The target was the L,D-TPase catalytic domain-containing protein from Verrucomicrobiota, a member of a family best known for cross-linking bacterial cell walls. The site posed a mixed chemical problem. Greasy and aromatic side chains offered surfaces that a binder could cover, but acidic and basic residues lay among them, so a purely oily binder would leave charges unanswered and a very polar one would waste the aromatic surface. The starting design was a minibinder of 78 residues. All structures and outcomes here were computed by a structure prediction model, and none has been confirmed by experiment.

Target sequence: MNRLLQFCALCAIFATISGCGTVTDLLTSNLPESHPGRPSIVVSLRAQEAYLYRGGYRTASSRISSGREGYRTPVGRFQVIRKDEDHRSSLYGDYVDDSGRVVKANIDTGRDSKPPHSHFVGTPMPYFLEFSPGYGLHQGYLPGVPASHGCIRMPYWKARQFYNAVRLGTPVVVKP
Starting design: MPGELSEKEAERVLEIFDEAFFLAMKESGGYISLSNIRVELEEKDFDYRFHFMKDSNYFDVEIRPKGESEWEKFRINV

Here is the predicted structure of the unmutated complex.
Amino acid sequence: MNRLLQFCALCAIFATISGCGTVTDLLTSNLPESHPGRPSIVVSLRAQEAYLYRGGYRTASSRISSGREGYRTPVGRFQVIRKDEDHRSSLYGDYVDDSGRVVKANIDTGRDSKPPHSHFVGTPMPYFLEFSPGYGLHQGYLPGVPASHGCIRMPYWKARQFYNAVRLGTPVVVKP
Amino acid sequence: MPGELSEKEAERVLEIFDEAFFLAMKESGGYISLSNIRVELEEKDFDYRFHFMKDSNYFDVEIRPKGESEWEKFRINV
């Protein structure tokens, strides 16, 4: 039924002809990437997406891969506490021998013992934006599902884009 | 002059780029390099060859139909 119930409800004009709102919604999909304003990041774990805002306008979005079951990405209100262009994990990585050969892969240093005559090599986390101790956004492989040890993986160019757009103290809101 | 990609083609090329970058990261032992990375990926109908530098605002991709010898070059702004 094609009711004009928005019209008919009472002041139908307000329900359906809030043209500024509608036009604004259509125009927000085309906002320039250089829009002025304070940066902020919103992460939706349900949608597996991250959004970059400037002054209330969404200027970019990215697919993500967040923490898998057993390694859930923290939900809450945070801010960027560290930026590191060439970060390596201190918790996750591989054990390698003196010749550089991987002897045990996919290590969690809190769970896996170190083989004799080996050393830890942390997983690279380029364009790292830490928002909680040990958790951040960074470049990583996206298999199409939540697959990380809790960090938020992004495609290379998106990770660089978010990294360059924010500074220490930038709000990061992680929503379920 | 390089050819133009449709928006859909450019989006697909970006997906292939991320896969190629992942493979390069694994092969390099986890280093990010400013050197050109050349990865040929087999799609059903095309070969791809990527070239990029870490600090640029673009990357180049060469695309060739399978069985052809000539590459066509495109630039993707990022």

In the starting model, helix 1 of the binder laid Phe17, Phe21, Phe22 and Met25 across the target's Trp157, Tyr156, Gln139, Tyr141 and Pro124. Phe52 and Phe59, on two strands, also met Trp157. Beside them, binder Lys54 faced the acidic pair Glu85 and Asp86.

The first mutant carried Leu14Asn + Phe21Tyr + Asp55Met. Leu14, on helix 1, made slight contact with the target's Trp157. Phe21, further along that helix, lay against Gln139 and Tyr156, while Asp55, in a loop, just reached Arg160. Together the mutations were predicted to impair binding, and the starting design was kept. The model gave no reliable placement for the mutant, so no new contacts can be read. One possible reason is that polar Asn14 suited the surface of Trp157 less well than an oily side chain, though the three mutations were not separated.

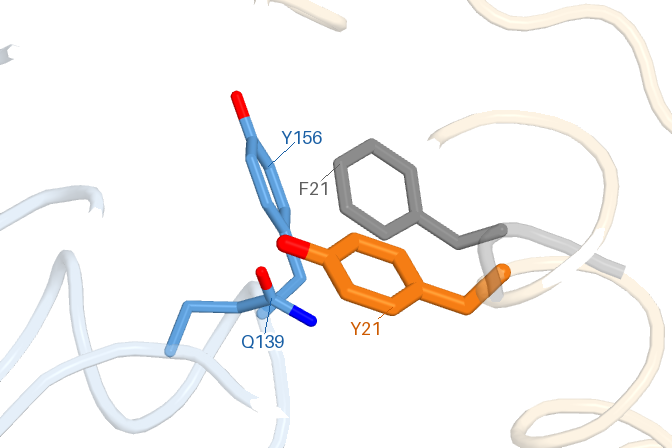
Phe21Tyr beside target residues Gln139 and Tyr156, with the mutant laid onto the earlier pose; the old side chain is gray, the new one orange and the target's residues blue. Here and below, any dashes link polar atoms that lie close in one sampled model; the description keeps to bonds found in a majority of the models.

Next came a single mutation, Asp18Glu, on the same helix. Asp18 had rested against the target's Pro155. The longer acid was predicted to weaken binding, so Asp18 stayed. Again the model had no dependable pose to show where Glu18 went. Since both side chains carry a negative charge, the extra length is the likelier problem.

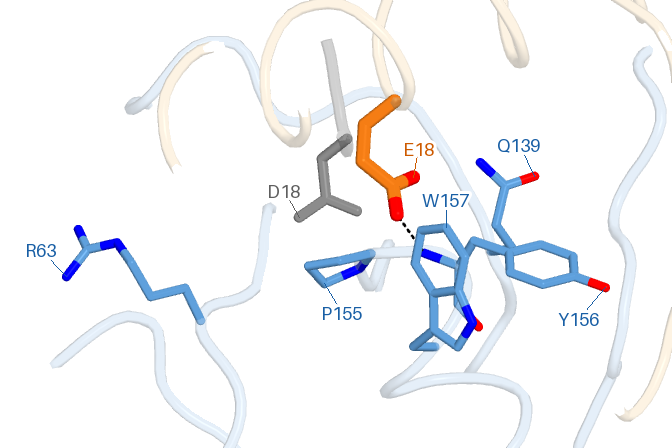
Asp18Glu, drawn with target residues Arg63, Gln139, Pro155, Tyr156 and Trp157.

The third mutant combined Phe22Ile + Gly30Phe + Phe52Asp. Phe22, on helix 1, covered the target's Tyr141; Gly30, in the loop after the helix, lightly touched Arg88 and Pro124; and Phe52, on strand 2, lay against Trp157. This combination was expected to hurt binding, and none of it was carried forward. No trustworthy interface was modelled. Replacing an aromatic ring with a charged carboxylate opposite Trp157 may have been costly, but the other two mutations could have contributed.

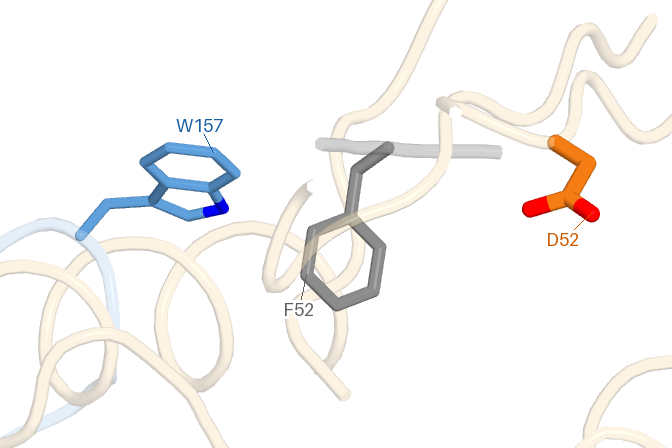
Phe52Asp at target residue Trp157, with the mutant laid onto the earlier pose.

Leu14Phe + Phe22Tyr + Phe59Leu followed, still on the starting design. Leu14 grazed Trp157, Phe22 covered Tyr141, and Phe59, on strand 3, sat against Trp157. The trio was predicted to improve binding, and it became the best design so far. The binder settled into a different pose, in which Phe14 made fuller contact with Trp157, Tyr22 still covered Tyr141 and Leu59 still met Trp157. The larger aromatic surface at position 14 plausibly helped, although the gain belongs to the three mutations jointly.

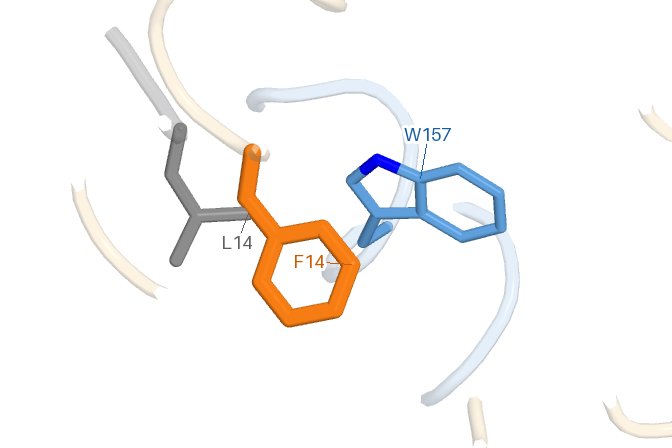
Leu14Phe and target residue Trp157.

On that new background, Gly29Ala + Lys54Glu + Leu59Tyr was tried. Gly29, in the loop after helix 1, brushed the target's Arg88. Lys54, in the loop after strand 2, formed a salt bridge with Glu85, and Leu59 lay on Trp157. Binding was predicted to be impaired by a large margin, and all three mutations were dropped. The model lost its confident placement. Lys54Glu would set a negative charge near acidic Glu85, a likely source of repulsion, but the mutant does not show how much each mutation cost.

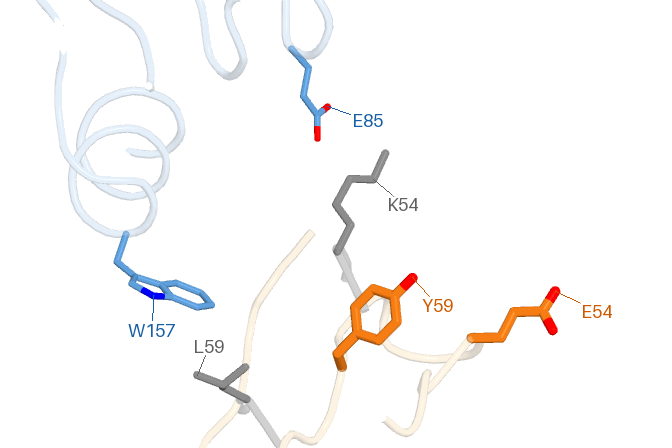
Leu59Tyr and Lys54Glu near target residues Glu85 and Trp157, with the mutant laid onto the earlier pose.

Another mutant changed three aromatic positions at once: Phe21Tyr + Tyr22Trp + Tyr31His. Phe21 touched Gln139 and Tyr156, Tyr22 covered Tyr141, and Tyr31, in the loop beyond the helix, skimmed Arg88 and Val121. This, too, was predicted to weaken binding severely, leaving the best design so far unchanged. With no credible pose, the fate of those contacts is unknown. The bulk of Trp22 may have fitted poorly where Tyr22 had been accepted, yet the blame cannot be assigned to one mutation.

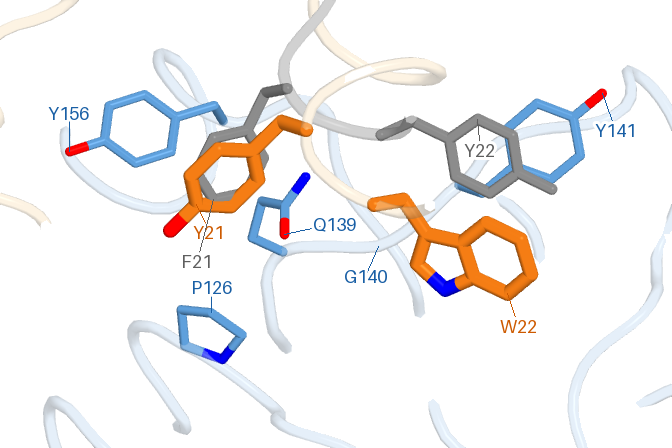
Phe21Tyr and Tyr22Trp, with target residues Pro126, Gln139, Gly140, Tyr141 and Tyr156.

Position 52 came up again, this time alone, as Phe52His. In the best design so far, Phe52 on strand 2 touched Tyr156, Trp157 and Arg160. The mutation was predicted to strengthen binding greatly, and His52 was carried forward. It kept its contacts with Trp157 and Arg160 but gave up Tyr156. Elsewhere, binder Leu34 moved from Asp86 to Tyr127 and Tyr156, and the backbone of Ser56 gained a hydrogen bond to Arg160, while Lys54 no longer lay against Glu85. Histidine retains an aromatic ring but is more polar than phenylalanine, which may suit a place shared by a tryptophan and an arginine.

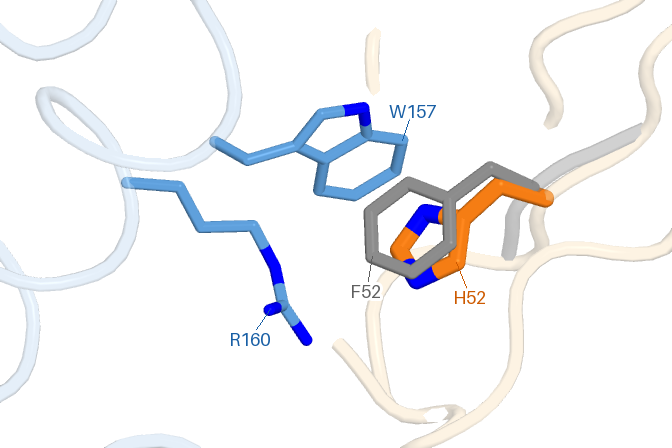
Phe52His with target residues Trp157 and Arg160, the old binder laid onto the new pose.

Tyr48Phe, also on strand 2, was then tested by itself. Tyr48 had no steady contact with the target. The change was predicted to leave binding about the same, and Tyr48 remained in place. Phe48 did now reach the target's Phe7, joined by Ile63 of the binder, and Glu11 newly touched Thr22. Losing a hydroxyl should favor contact with an oily partner, but here the added contacts brought no clear predicted gain.

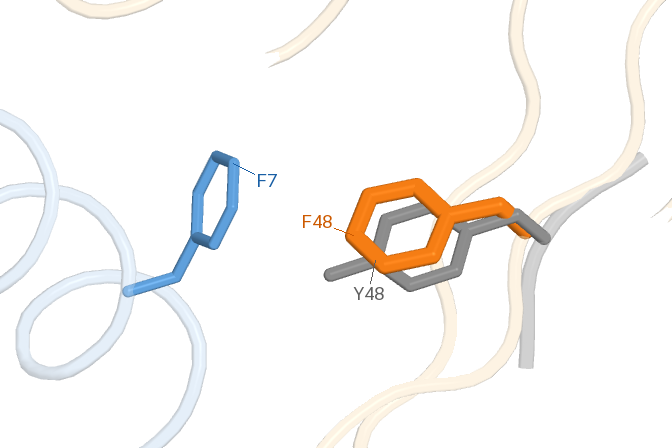
Tyr48Phe near target residue Phe7.

The next mutation was Ser35Asn, in a loop where Ser35 had no steady partner on the target. Predicted binding hardly moved, so Ser35 was kept. Asn35 made no steady contact either, and the pose shifted somewhat. One small polar side chain had replaced another away from the interface, which fits the flat result.

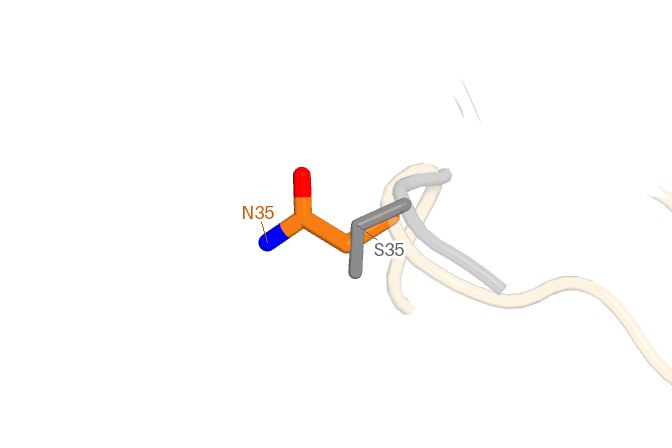
Ser35Asn, with no target residue close enough to be drawn.

Pro65Lys altered strand 3 at another position without a steady target contact. No real change in binding was predicted, and Pro65 stayed. The pose shifted, but Lys65 found no steady partner. Target Arg3 lies nearby, and since both side chains are positive, lysine had no obvious attraction to gain there.

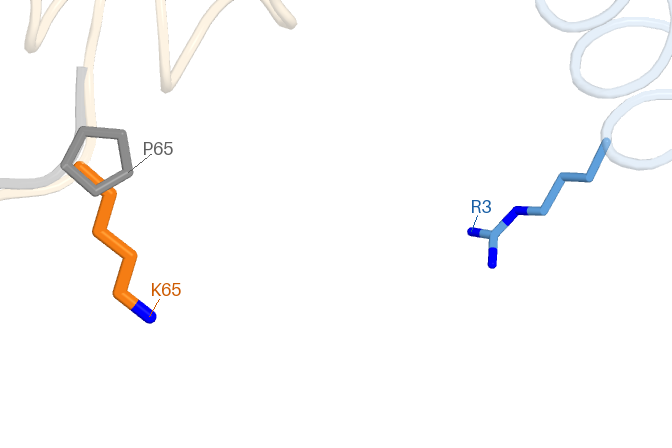
Pro65Lys and target residue Arg3.

A mutant with Tyr31His + Lys44Pro + Trp71Tyr changed three loop positions. Only Tyr31 had a steady contact, against the target's Arg88; Lys44 and Trp71 had none. The combination was expected to hurt, and the best design so far stood. His31 was left with only slight contact with Arg88, and the other two new residues still touched nothing steadily. The smaller ring at position 31 may explain part of the loss, but proline at 44 could also have disturbed the loop.

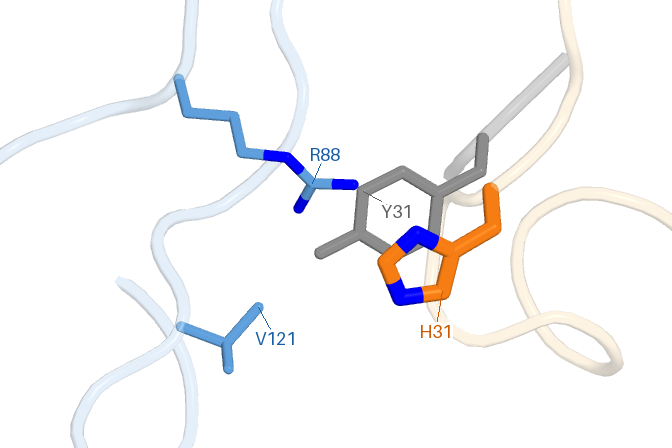
Tyr31His near target residues Arg88 and Val121.

Glu9Arg + Arg12Phe + Lys54Met came next. Glu9 and Arg12, on helix 1, had no steady contacts, whereas Lys54 held a salt bridge to Glu85 and a backbone hydrogen bond to Arg160. The mutant was predicted to impair binding very strongly, and its mutations were discarded. No dependable arrangement emerged from the model. Methionine has no charge with which to answer Glu85, a plausible contributor, although the two helix mutations might matter as well.

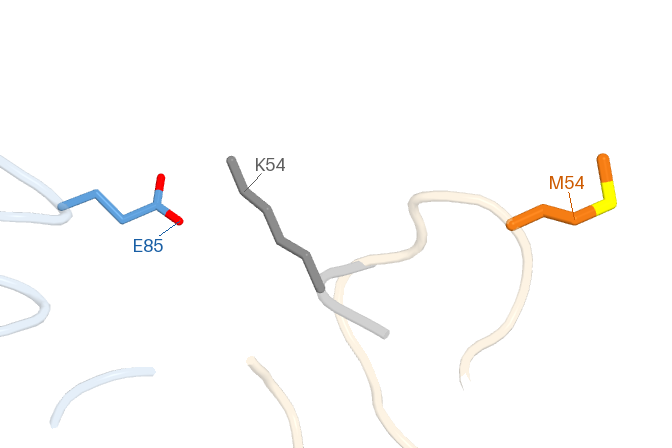
Lys54Met near target residue Glu85, with the mutant laid onto the earlier pose.

Lys8Arg + Phe14Trp + Leu34Arg touched two working contacts. Phe14 lay on Trp157, and Leu34, in a loop, rested against Tyr127 and Tyr156; Lys8, on helix 1, had no steady contact. Binding was predicted to be far weaker, so all three original residues were retained. The interface could not be placed with confidence. Putting a charged side chain where leucine had met two tyrosines probably cost oily contact, but the larger ring at 14 remains another suspect.

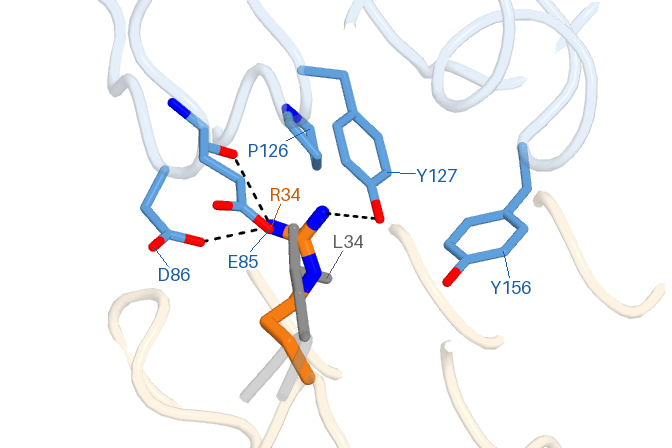
Leu34Arg, shown with target residues Glu85, Asp86, Pro126, Tyr127 and Tyr156.

Tyr48Phe returned in company, as Val39Leu + Tyr48Phe + Ser56Lys. Val39, on strand 1, and Tyr48 lacked steady target contacts, while the backbone of Ser56, in a loop, hydrogen-bonded to Arg160. This mutant was predicted to improve binding, and all three mutations joined the best design so far. Phe48 again met Phe7, Leu39 still touched nothing steadily, and Lys56 preserved the backbone bond as the pose shifted. Because Tyr48Phe alone had made little difference, the gain probably needed one or both partners, but the contacts do not say which.

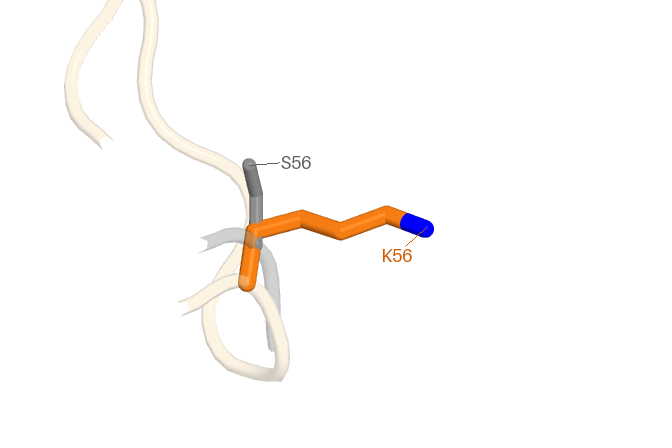
Ser56Lys, with no target residue close enough to be drawn.

Phe46Arg, on strand 2, removed a side chain that lay against the target's Phe7. As a single mutation it was predicted to weaken binding, and Phe46 was kept. Arg46 found no steady contact. The pose shifted: Leu34 lost Tyr156, and His52 exchanged Arg160 for Tyr156, while Lys54 settled against Glu85. The likeliest reason is that a charged side chain could not replace the oily contact with Phe7.

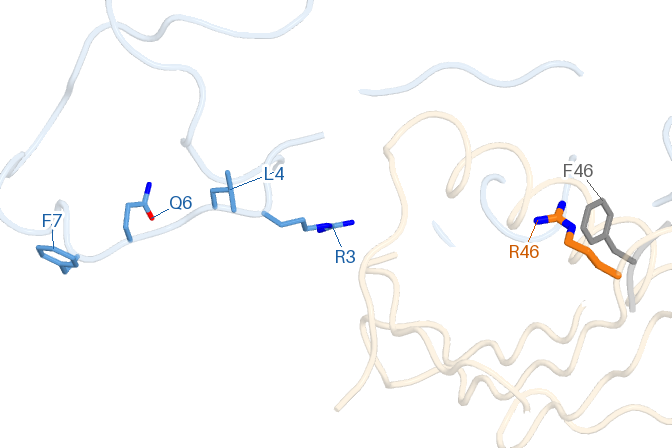
Phe46Arg with target residues Arg3, Leu4, Gln6 and Phe7.

Glu4Lys reversed a charge in the loop near the start of the binder, where Glu4 had no steady contact. It was nevertheless predicted to impair binding, and Glu4 remained. Lys4 made no steady contact either. Leu34 again lost Tyr156 and His52 lost Arg160, while Lys54 gained contact with Glu85. These distant shifts accompany the loss, but the contacts do not explain how position 4 would cause it.

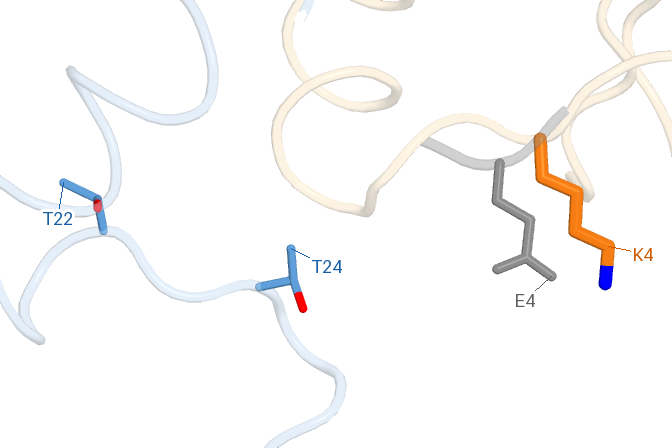
Glu4Lys near target residues Thr22 and Thr24.

The overall best was therefore the mutant that brought in Leu39, Phe48 and Lys56, on top of Phe14, Tyr22, His52 and Leu59. It was predicted to bind far better than the starting design, with a confidently modelled interface.

Final design: MPGELSEKEAERVFEIFDEAFYLAMKESGGYISLSNIRLELEEKDFDFRFHHMKDKNYLDVEIRPKGESEWEKFRINV

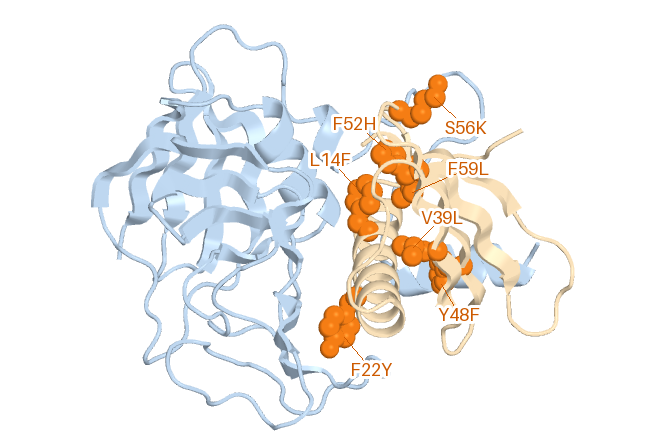
The whole final complex, with the target pale blue, the binder pale orange and the side chains that differ from the start as orange spheres.

The predictions favor a binder that covers this target's aromatic surface while answering its charges. Along helix 1, Phe14 and Phe17 serve Trp157, Phe21 meets Gln139 and Tyr156, and Tyr22 covers Tyr141. Asparagine or tryptophan at 14, tyrosine at 21, and isoleucine or tryptophan at 22 appeared only in losing combinations, so doubt remains about each. Asp18 is better supported, since lengthening it to glutamate was unfavorable on its own.

At position 52, a polar aromatic side chain is favored beside Trp157 and Arg160: histidine alone brought a large predicted gain, while aspartate failed in company. Leucine at 59 and at 34 supplies oily contact, though tyrosine at 59 and arginine at 34 were never tested alone. Phe46 should stay oily against Phe7; arginine there was unfavorable by itself. Lys54 should keep its positive charge toward Glu85, as glutamate and methionine both featured in heavily losing mutants. Tyr31 against Arg88 also looks worth keeping, with the same caution.

What to avoid, then, is charge in place of oily contact, and negative charge facing the acidic patch. Positions without steady contacts deserve care too: changes at 35 and 65 were nearly neutral, but Glu4Lys was not.